User: A proline on a helix, a short way from several alanines, marks the site where this nanobody meets the SRA1/Sec31 domain-containing protein of Allomyces macrogynus.

Target: MTIPGWNDPNAAIFHAHLDDTADAAQDQVHARLAAVVDKVKAAPPAGLNTRIIADSEKRLQDVLQRLHTHALPTPLAAQIALVLDAYEAQNADETARQLQTLSTSFVDESRWIVGLRRLLAA

Starting nanobody: QVQLQESGGGLVQAGGSLRLSCAASGGTSSLGIMGWFRQAPGKEREFVAASLLALGRRYYADSVRGRFTISRDNAKNTVYLEMNSLKPEDTAVYYCAAATGVPPEFYEVSSYDFWGQGTQVTVSS

This is the structural model for those sequences.
């Protein structure tokens, strides 16, 4: 049985918002993620040494480049935004939950997600 | 545990309008997406619309795009489906659905963790 809009997984269901642009959303996520990297480098949390910060930043270059060029799938960008929302609200439990969801939902992204988890750990 | 409660279904003539509501309660802080599916008699449940929490993005199945609008009231953890220009083929049980985070295949039934019991919409010709 064919479900309307379901049998075209690349296009029919992933419509842009009627009133929004997809590019502006990824620009915002890019800026927010880059700001986290800058913040952690400028004021490293206790227990997070310079070598770990540098490795984590290196891992994140893939996702940062993809956000900058608007090449990230929208569900992934939205999940990153949820992680950042929790982190910016200083909600450690929710940050951990959203990082776990990021890891389990996007298994092919593990290399840079490890970097993100390290930067957001207290 | 997240619980979803739909309301607003009913009988309407073709060309008419209805507004469905879905209130979420319990442990809702980790939800990343809420949306609507529908199931017509003898058919499988199909995606209708979804609203992402973080980016304000809204998605619609091709069959309802331009006629249906999903919206959300974050203060009440409630999503709405405003259905306009209704057709007899829109007749179905409409289900509210939600998931923690944002699943990559959010148009699939299996991606959603929580479901309401459904509300009937009947569009007469």

Numbering is sequential along each chain. What does Ser30→Arg + Leu55→Thr + Tyr59→Trp do to the nanobody?

Advisor: All structures and binding effects here come from computation rather than experiment. In CDR1, Ser30 hydrogen-bonds to target Glu94, Arg97 and Gln98. In CDR2, Leu55 covers target Ala25, Ala77, Ala78 and Ala81, while Tyr59 meets target His15. The round is predicted to weaken binding. No reliable pose emerges to explain why.

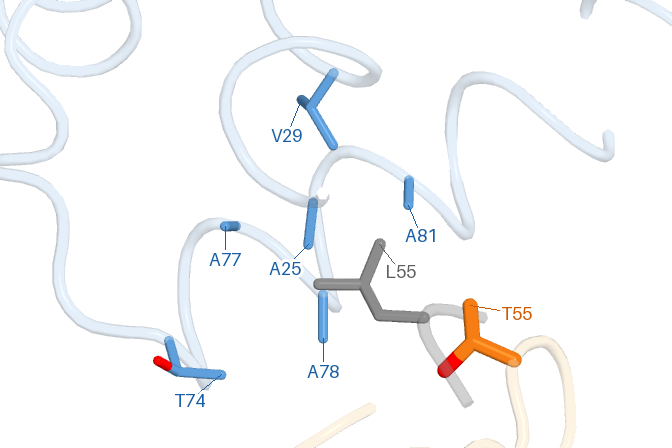
Leu55→Thr is overlaid on the earlier pose near Ala25 and Ala78, with the old side chain gray, the new one orange and target residues blue. In every panel, a dashed line is a polar contact in that particular model; the text goes by what most predictions agree on, which may be fewer bonds.

User: What about Gly32→Asn + Gly101→Ala?

Advisor: Both glycines graze target Leu82, and Gly101 in CDR3 also brushes target Gln79, Gln98 and Thr101. The pair comes out behind in the prediction. Its placement is uncertain, so crowding by the added side chains is only a guess.

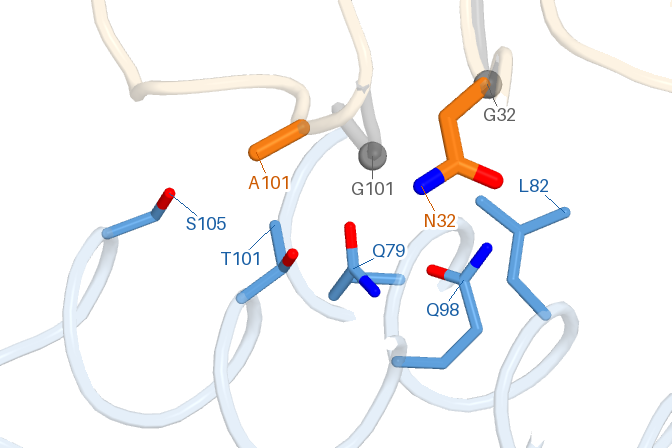
Gly32→Asn + Gly101→Ala is overlaid on the earlier pose near target Gln79 and Leu82.

User: And Leu52→Ile + Leu55→Arg + Arg57→Thr?

Advisor: Leu52 skims target Thr74 and Ala78, Leu55 covers the alanine patch, and Arg57 lies against target Ala22 and Thr74. This set is computed to be unfavorable. There is no dependable pose, though a charged arginine may suit the nonpolar patch poorly.

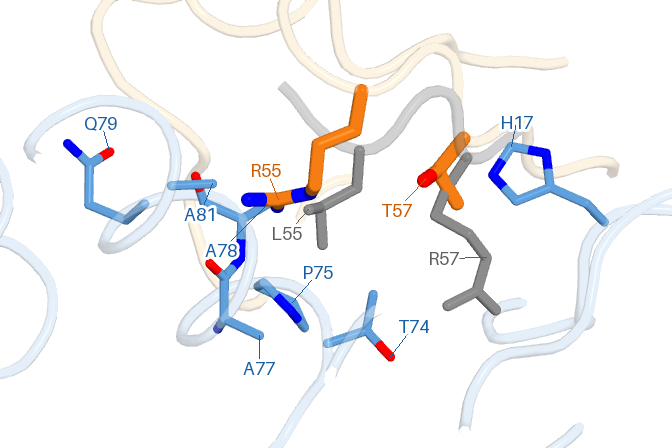
Leu55→Arg + Arg57→Thr is overlaid on the earlier pose near target Thr74 and Ala78.

User: How does Ser29→Ile + Phe106→Gln fare?

Advisor: Ser29 lightly touches target Glu94 and Gln98, and binder Phe106 rests on the target's helical proline, Pro75. The pair is predicted to boost binding greatly and becomes the running best.

The pose shifts. Ile29 lies against target Arg97, Gln106 only grazes Pro75, and the backbone of binder Thr100 bonds to target Gln98. Framework contacts with target Ala12 and Ile13 go. Isoleucine may suit the arginine's hydrocarbon stem, but either substitution could drive the gain.

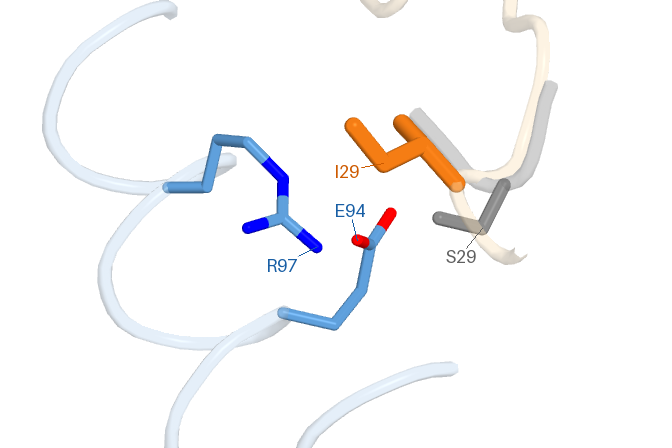
Ser29→Ile is shown with target Glu94 and Arg97.

User: From there, what of Ile29→Gln + Gly32→Arg?

Advisor: Ile29 leans on target Arg97, and Gly32 sits by target Leu82. This variant comes out far behind in the prediction. Lost nonpolar packing or excess bulk could be responsible, but no trustworthy pose settles it.

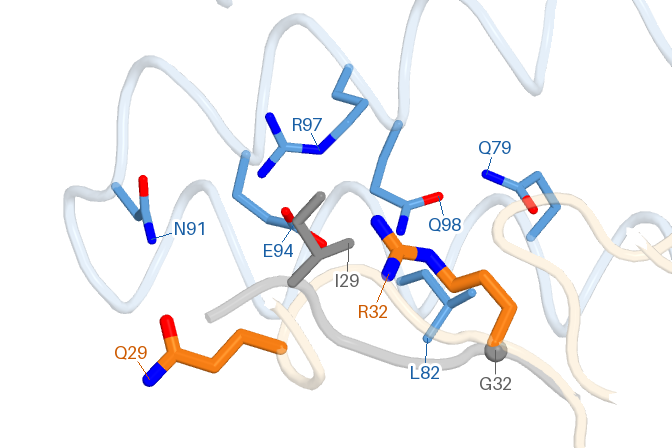
Ile29→Gln + Gly32→Arg is overlaid on the earlier pose near target Leu82 and Arg97.

User: What happens with Arg57→Val + Ala99→Met + Gln106→Trp?

Advisor: Arg57 touches target Thr74, Ala99 has no lasting contact, and Gln106 grazes target Pro75. The round is computed to be favorable, and all three carry forward.

The pose moves again. Val57 nestles against target Leu18 and Ala22, Trp106 meets target Phe14 and Pro75, and binder Arg58 pairs backbones with target Asp19. Met99 still has no steady partner. Better coverage of nonpolar surface is a plausible reason.

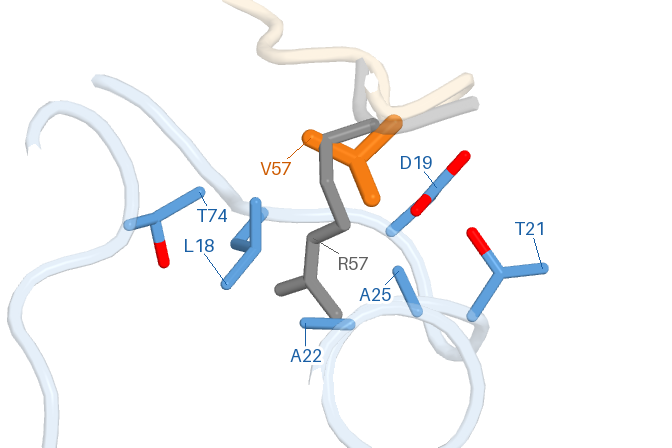
Arg57→Val is shown near target Leu18 and Ala22, with the old binder overlaid on the new pose.

User: And Ala54→Ser + Pro104→Ser?

Advisor: Ala54 fits against target Ala81 and Leu82, and Pro104 against target Ser105 and Phe106. The pair is predicted to diminish binding sharply. Ser54 keeps its packing and adds a hydrogen bond to the target's Ala78 backbone, but Ser104 has no stable contact. The new bond probably cannot repay the loss of proline's packing and rigidity.

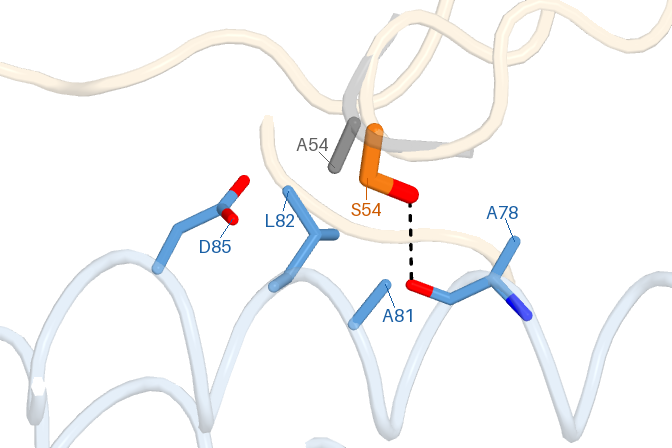
Ala54→Ser is shown with target Ala78, Ala81 and Leu82.

User: What about Tyr59→Leu + Glu105→Tyr?

Advisor: Tyr59 now spans target Ala16, Leu18 and Thr74, while Glu105 has no steady partner. The variant comes out behind in the prediction. Tyr105 reaches target Pro4, but Leu59 loses Thr74, and binder Arg58 loses a hydrogen bond to target Asp19. Leucine may fill this space less well than tyrosine.

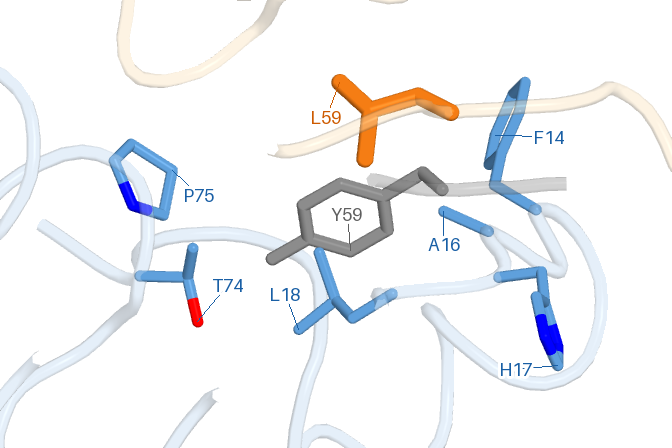
Tyr59→Leu is shown with target Ala16, Leu18 and Thr74.

User: How does Ala54→Trp + Tyr59→Leu + Val102→Leu do?

Advisor: Ala54 adjoins target Ala81 and Leu82, and Tyr59 spans target Ala16, Leu18 and Thr74. Val102 sits on target Pro75 and Ala78, its backbone bonded to Gln79. The set is computed to be strongly unfavorable, and its pose is unresolved. Larger side chains may not fit so close to the helix.

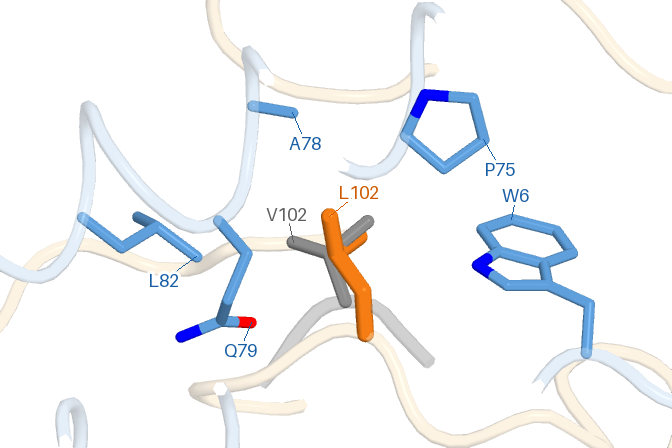
Val102→Leu is shown with target Pro75, Ala78 and Gln79.

User: And Val57→Ser + Trp106→Phe?

Advisor: Val57 contacts target Leu18 and Ala22, and Trp106 bridges target Phe14 and Pro75. Together the substitutions are predicted to weaken binding. Ser57 only skims target Leu18 and Thr74, and binder Phe106 keeps just Pro75, suggesting that less nonpolar surface is buried.

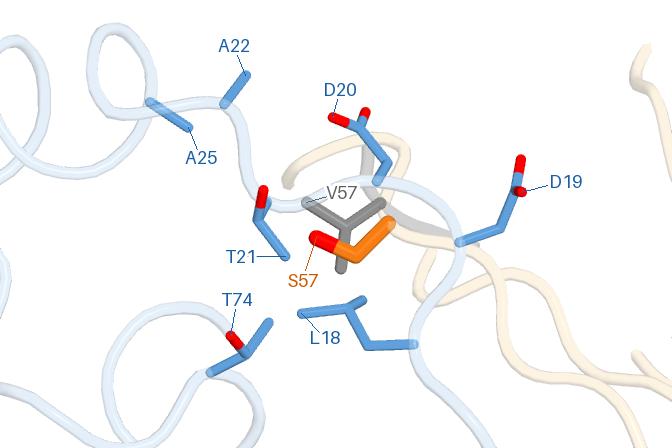
Val57→Ser is shown with target Leu18, Ala22 and Thr74.

User: What does Tyr59→Leu + Tyr107→Phe give?

Advisor: Tyr59 covers target Ala16, Leu18 and Thr74, and Tyr107 touches target Trp6 and Phe14. In the prediction, this pair comes out behind. Leu59 retains only Leu18, while Phe107 meets target Ala11 and Phe14. Leucine's shorter reach may again be a cost.

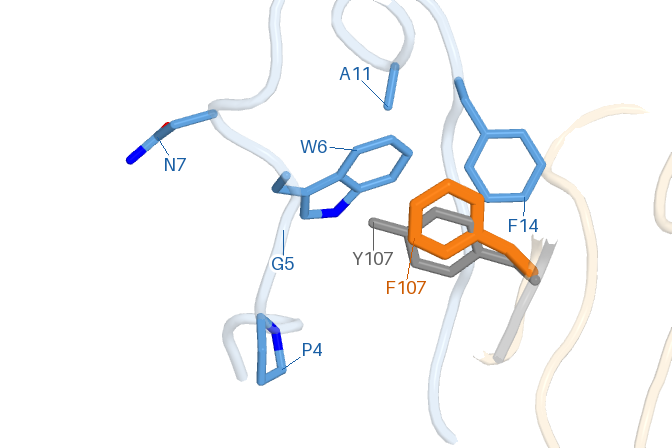
Tyr107→Phe is shown with target Trp6, Ala11 and Phe14.

User: What about Ser30→Tyr + Arg58→Ile?

Advisor: Ser30 now just brushes target Glu94, Arg97 and Gln98. Arg58 holds target Asp19 through backbone hydrogen bonds and a salt bridge. The round is predicted to diminish binding. Tyr30 leans on Glu94, but Ile58 keeps only the backbone pairing, so the missing charge attraction is a likely cause.

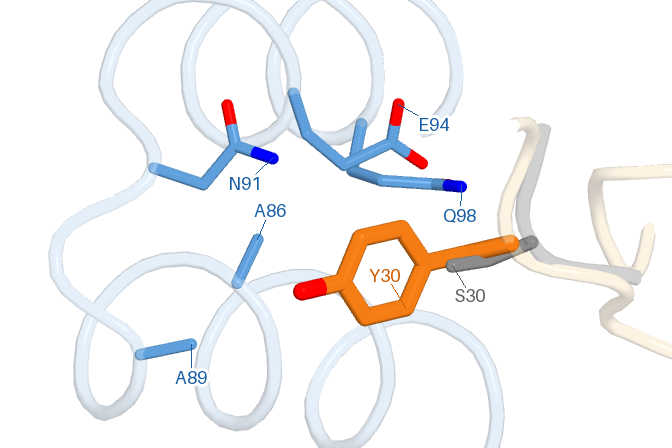
Ser30→Tyr is shown with target Glu94 and Gln98.

User: And Val57→Asn + Tyr107→Val + Glu108→Asn?

Advisor: Val57 meets target Leu18 and Ala22, Tyr107 meets target Trp6 and Phe14, and Glu108 has no persistent contact. This combination is computed to be highly unfavorable. Asn57 moves to target Asp19 and Thr74, Val107 keeps only Phe14, and binder Arg58 loses its backbone pairing with Asp19. A polar residue at 57 may unsettle that neighboring bond.

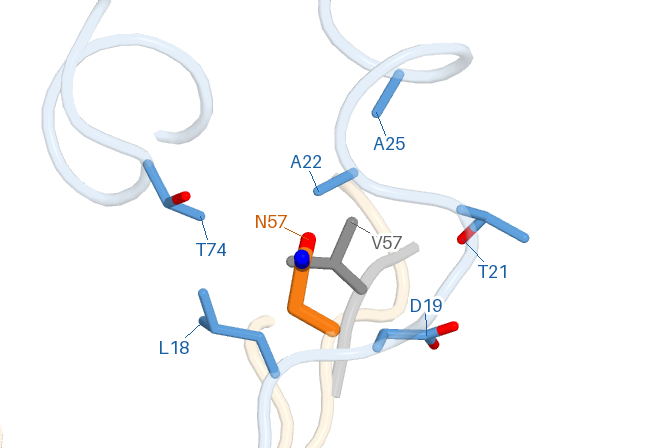
Val57→Asn is shown with target Leu18, Asp19 and Thr74.

User: How does Gly101→Ala + Pro103→Leu fare?

Advisor: Gly101 grazes target Gln79, Leu82 and Thr101, and Pro103 skims target Pro75, Ser105 and Phe106. The pair is predicted to weaken binding. Ala101 presses on Thr101 and Leu103 makes only light contact, while binder Trp106 loses target Phe14. Glycine and proline may help shape this loop.

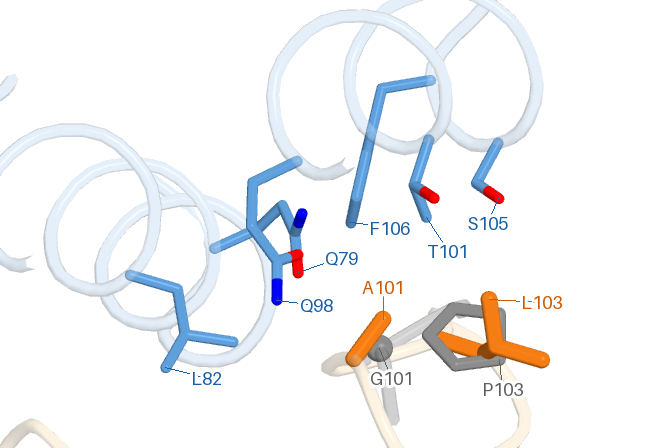
Gly101→Ala + Pro103→Leu is shown with target Thr101 and Ser105.

User: What about Ile33→Val + Tyr107→Leu?

Advisor: Ile33 has no steady target contact, and Tyr107 rests on target Trp6 and Phe14. The variant comes out ahead in the prediction and becomes the running best. Leu107 settles on target Ile13, perhaps a good aliphatic match, while Val33 has no stable partner. Yet binder Val57 loses target Leu18 and Trp106 loses target Phe14, so the contacts do not fully explain the gain.

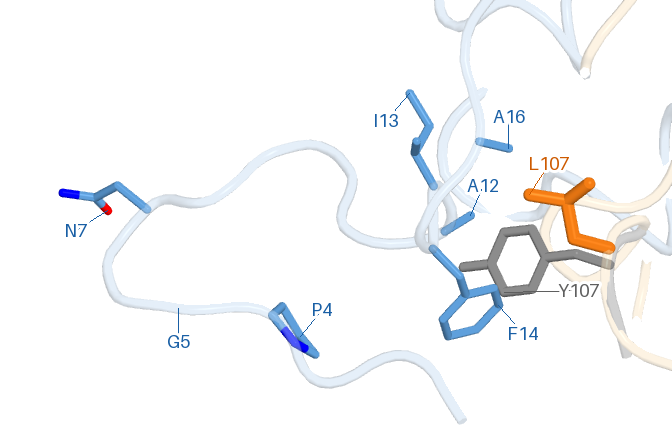
Tyr107→Leu is shown with target Ile13 and Phe14.

User: And Leu55→Thr + Glu108→Ser?

Advisor: Leu55 covers target Ala25, Ala77 and Ala78, and Glu108 has no lasting contact. Predicted binding is essentially unchanged, so the running best stands. Thr55 keeps Ala25 and Ala78, which may be enough, and Ser108 gains no partner.

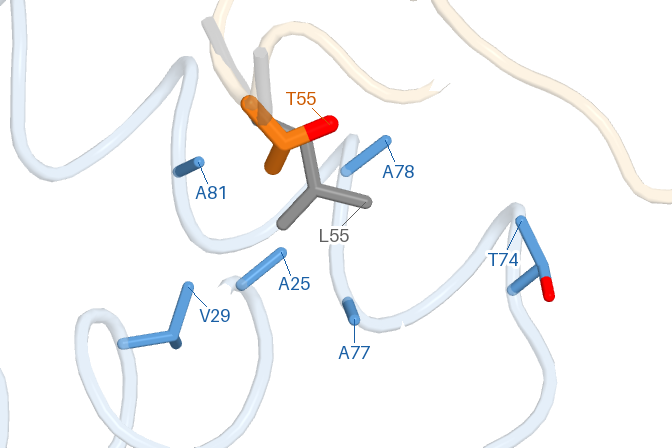
Leu55→Thr is shown with target Ala25, Ala77 and Ala78.

User: Which design is best overall?

Advisor: It carries Ser29→Ile + Ile33→Val + Arg57→Val + Ala99→Met + Phe106→Trp + Tyr107→Leu. These are predicted to strengthen binding greatly over the start, with a confidently modelled interface.

Final nanobody: QVQLQESGGGLVQAGGSLRLSCAASGGTISLGVMGWFRQAPGKEREFVAASLLALGVRYYADSVRGRFTISRDNAKNTVYLEMNSLKPEDTAVYYCAAMTGVPPEWLEVSSYDFWGQGTQVTVSS

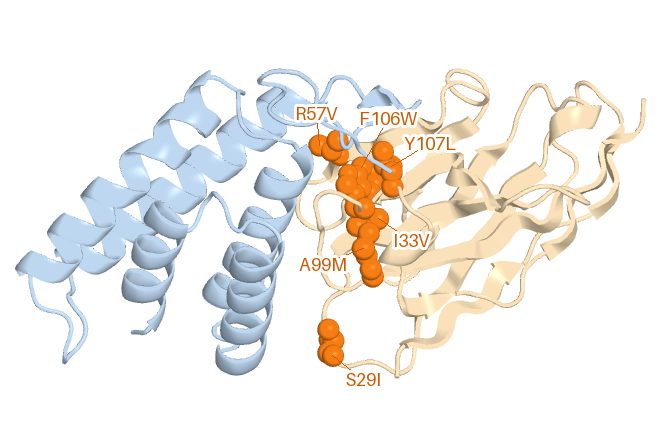
The final complex has the target in pale blue and the binder in pale orange, with side chains that differ from the start as orange spheres.

User: What does this target want from a binder?

Advisor: No substitution appears alone, so each preference is an inference. Along the target's helices, the predictions favor nonpolar side chains: binder Ile29 on Arg97, a small Ala54 on Ala81 and Leu82, Val102 and Trp106 on Pro75, and Pro104 on Ser105 and the adjoining Phe106. Binder Leu52 and Leu55 cover the alanine patch, with threonine apparently tolerated at 55.

Along the target's stretch from His15 to Asp19, they favor backbone pairing with binder Arg58, Tyr60 and Asp62, supported by the Arg58 salt bridge, the Tyr59 ring and a nonpolar Val57. Nearby, binder Leu107 suits target Ile13.

They disfavor combinations that make binder position 57 polar, enlarge Ala54, remove the charge at 58, replace Tyr59, or give up the loop residues Gly32, Gly101, Pro103 and Pro104.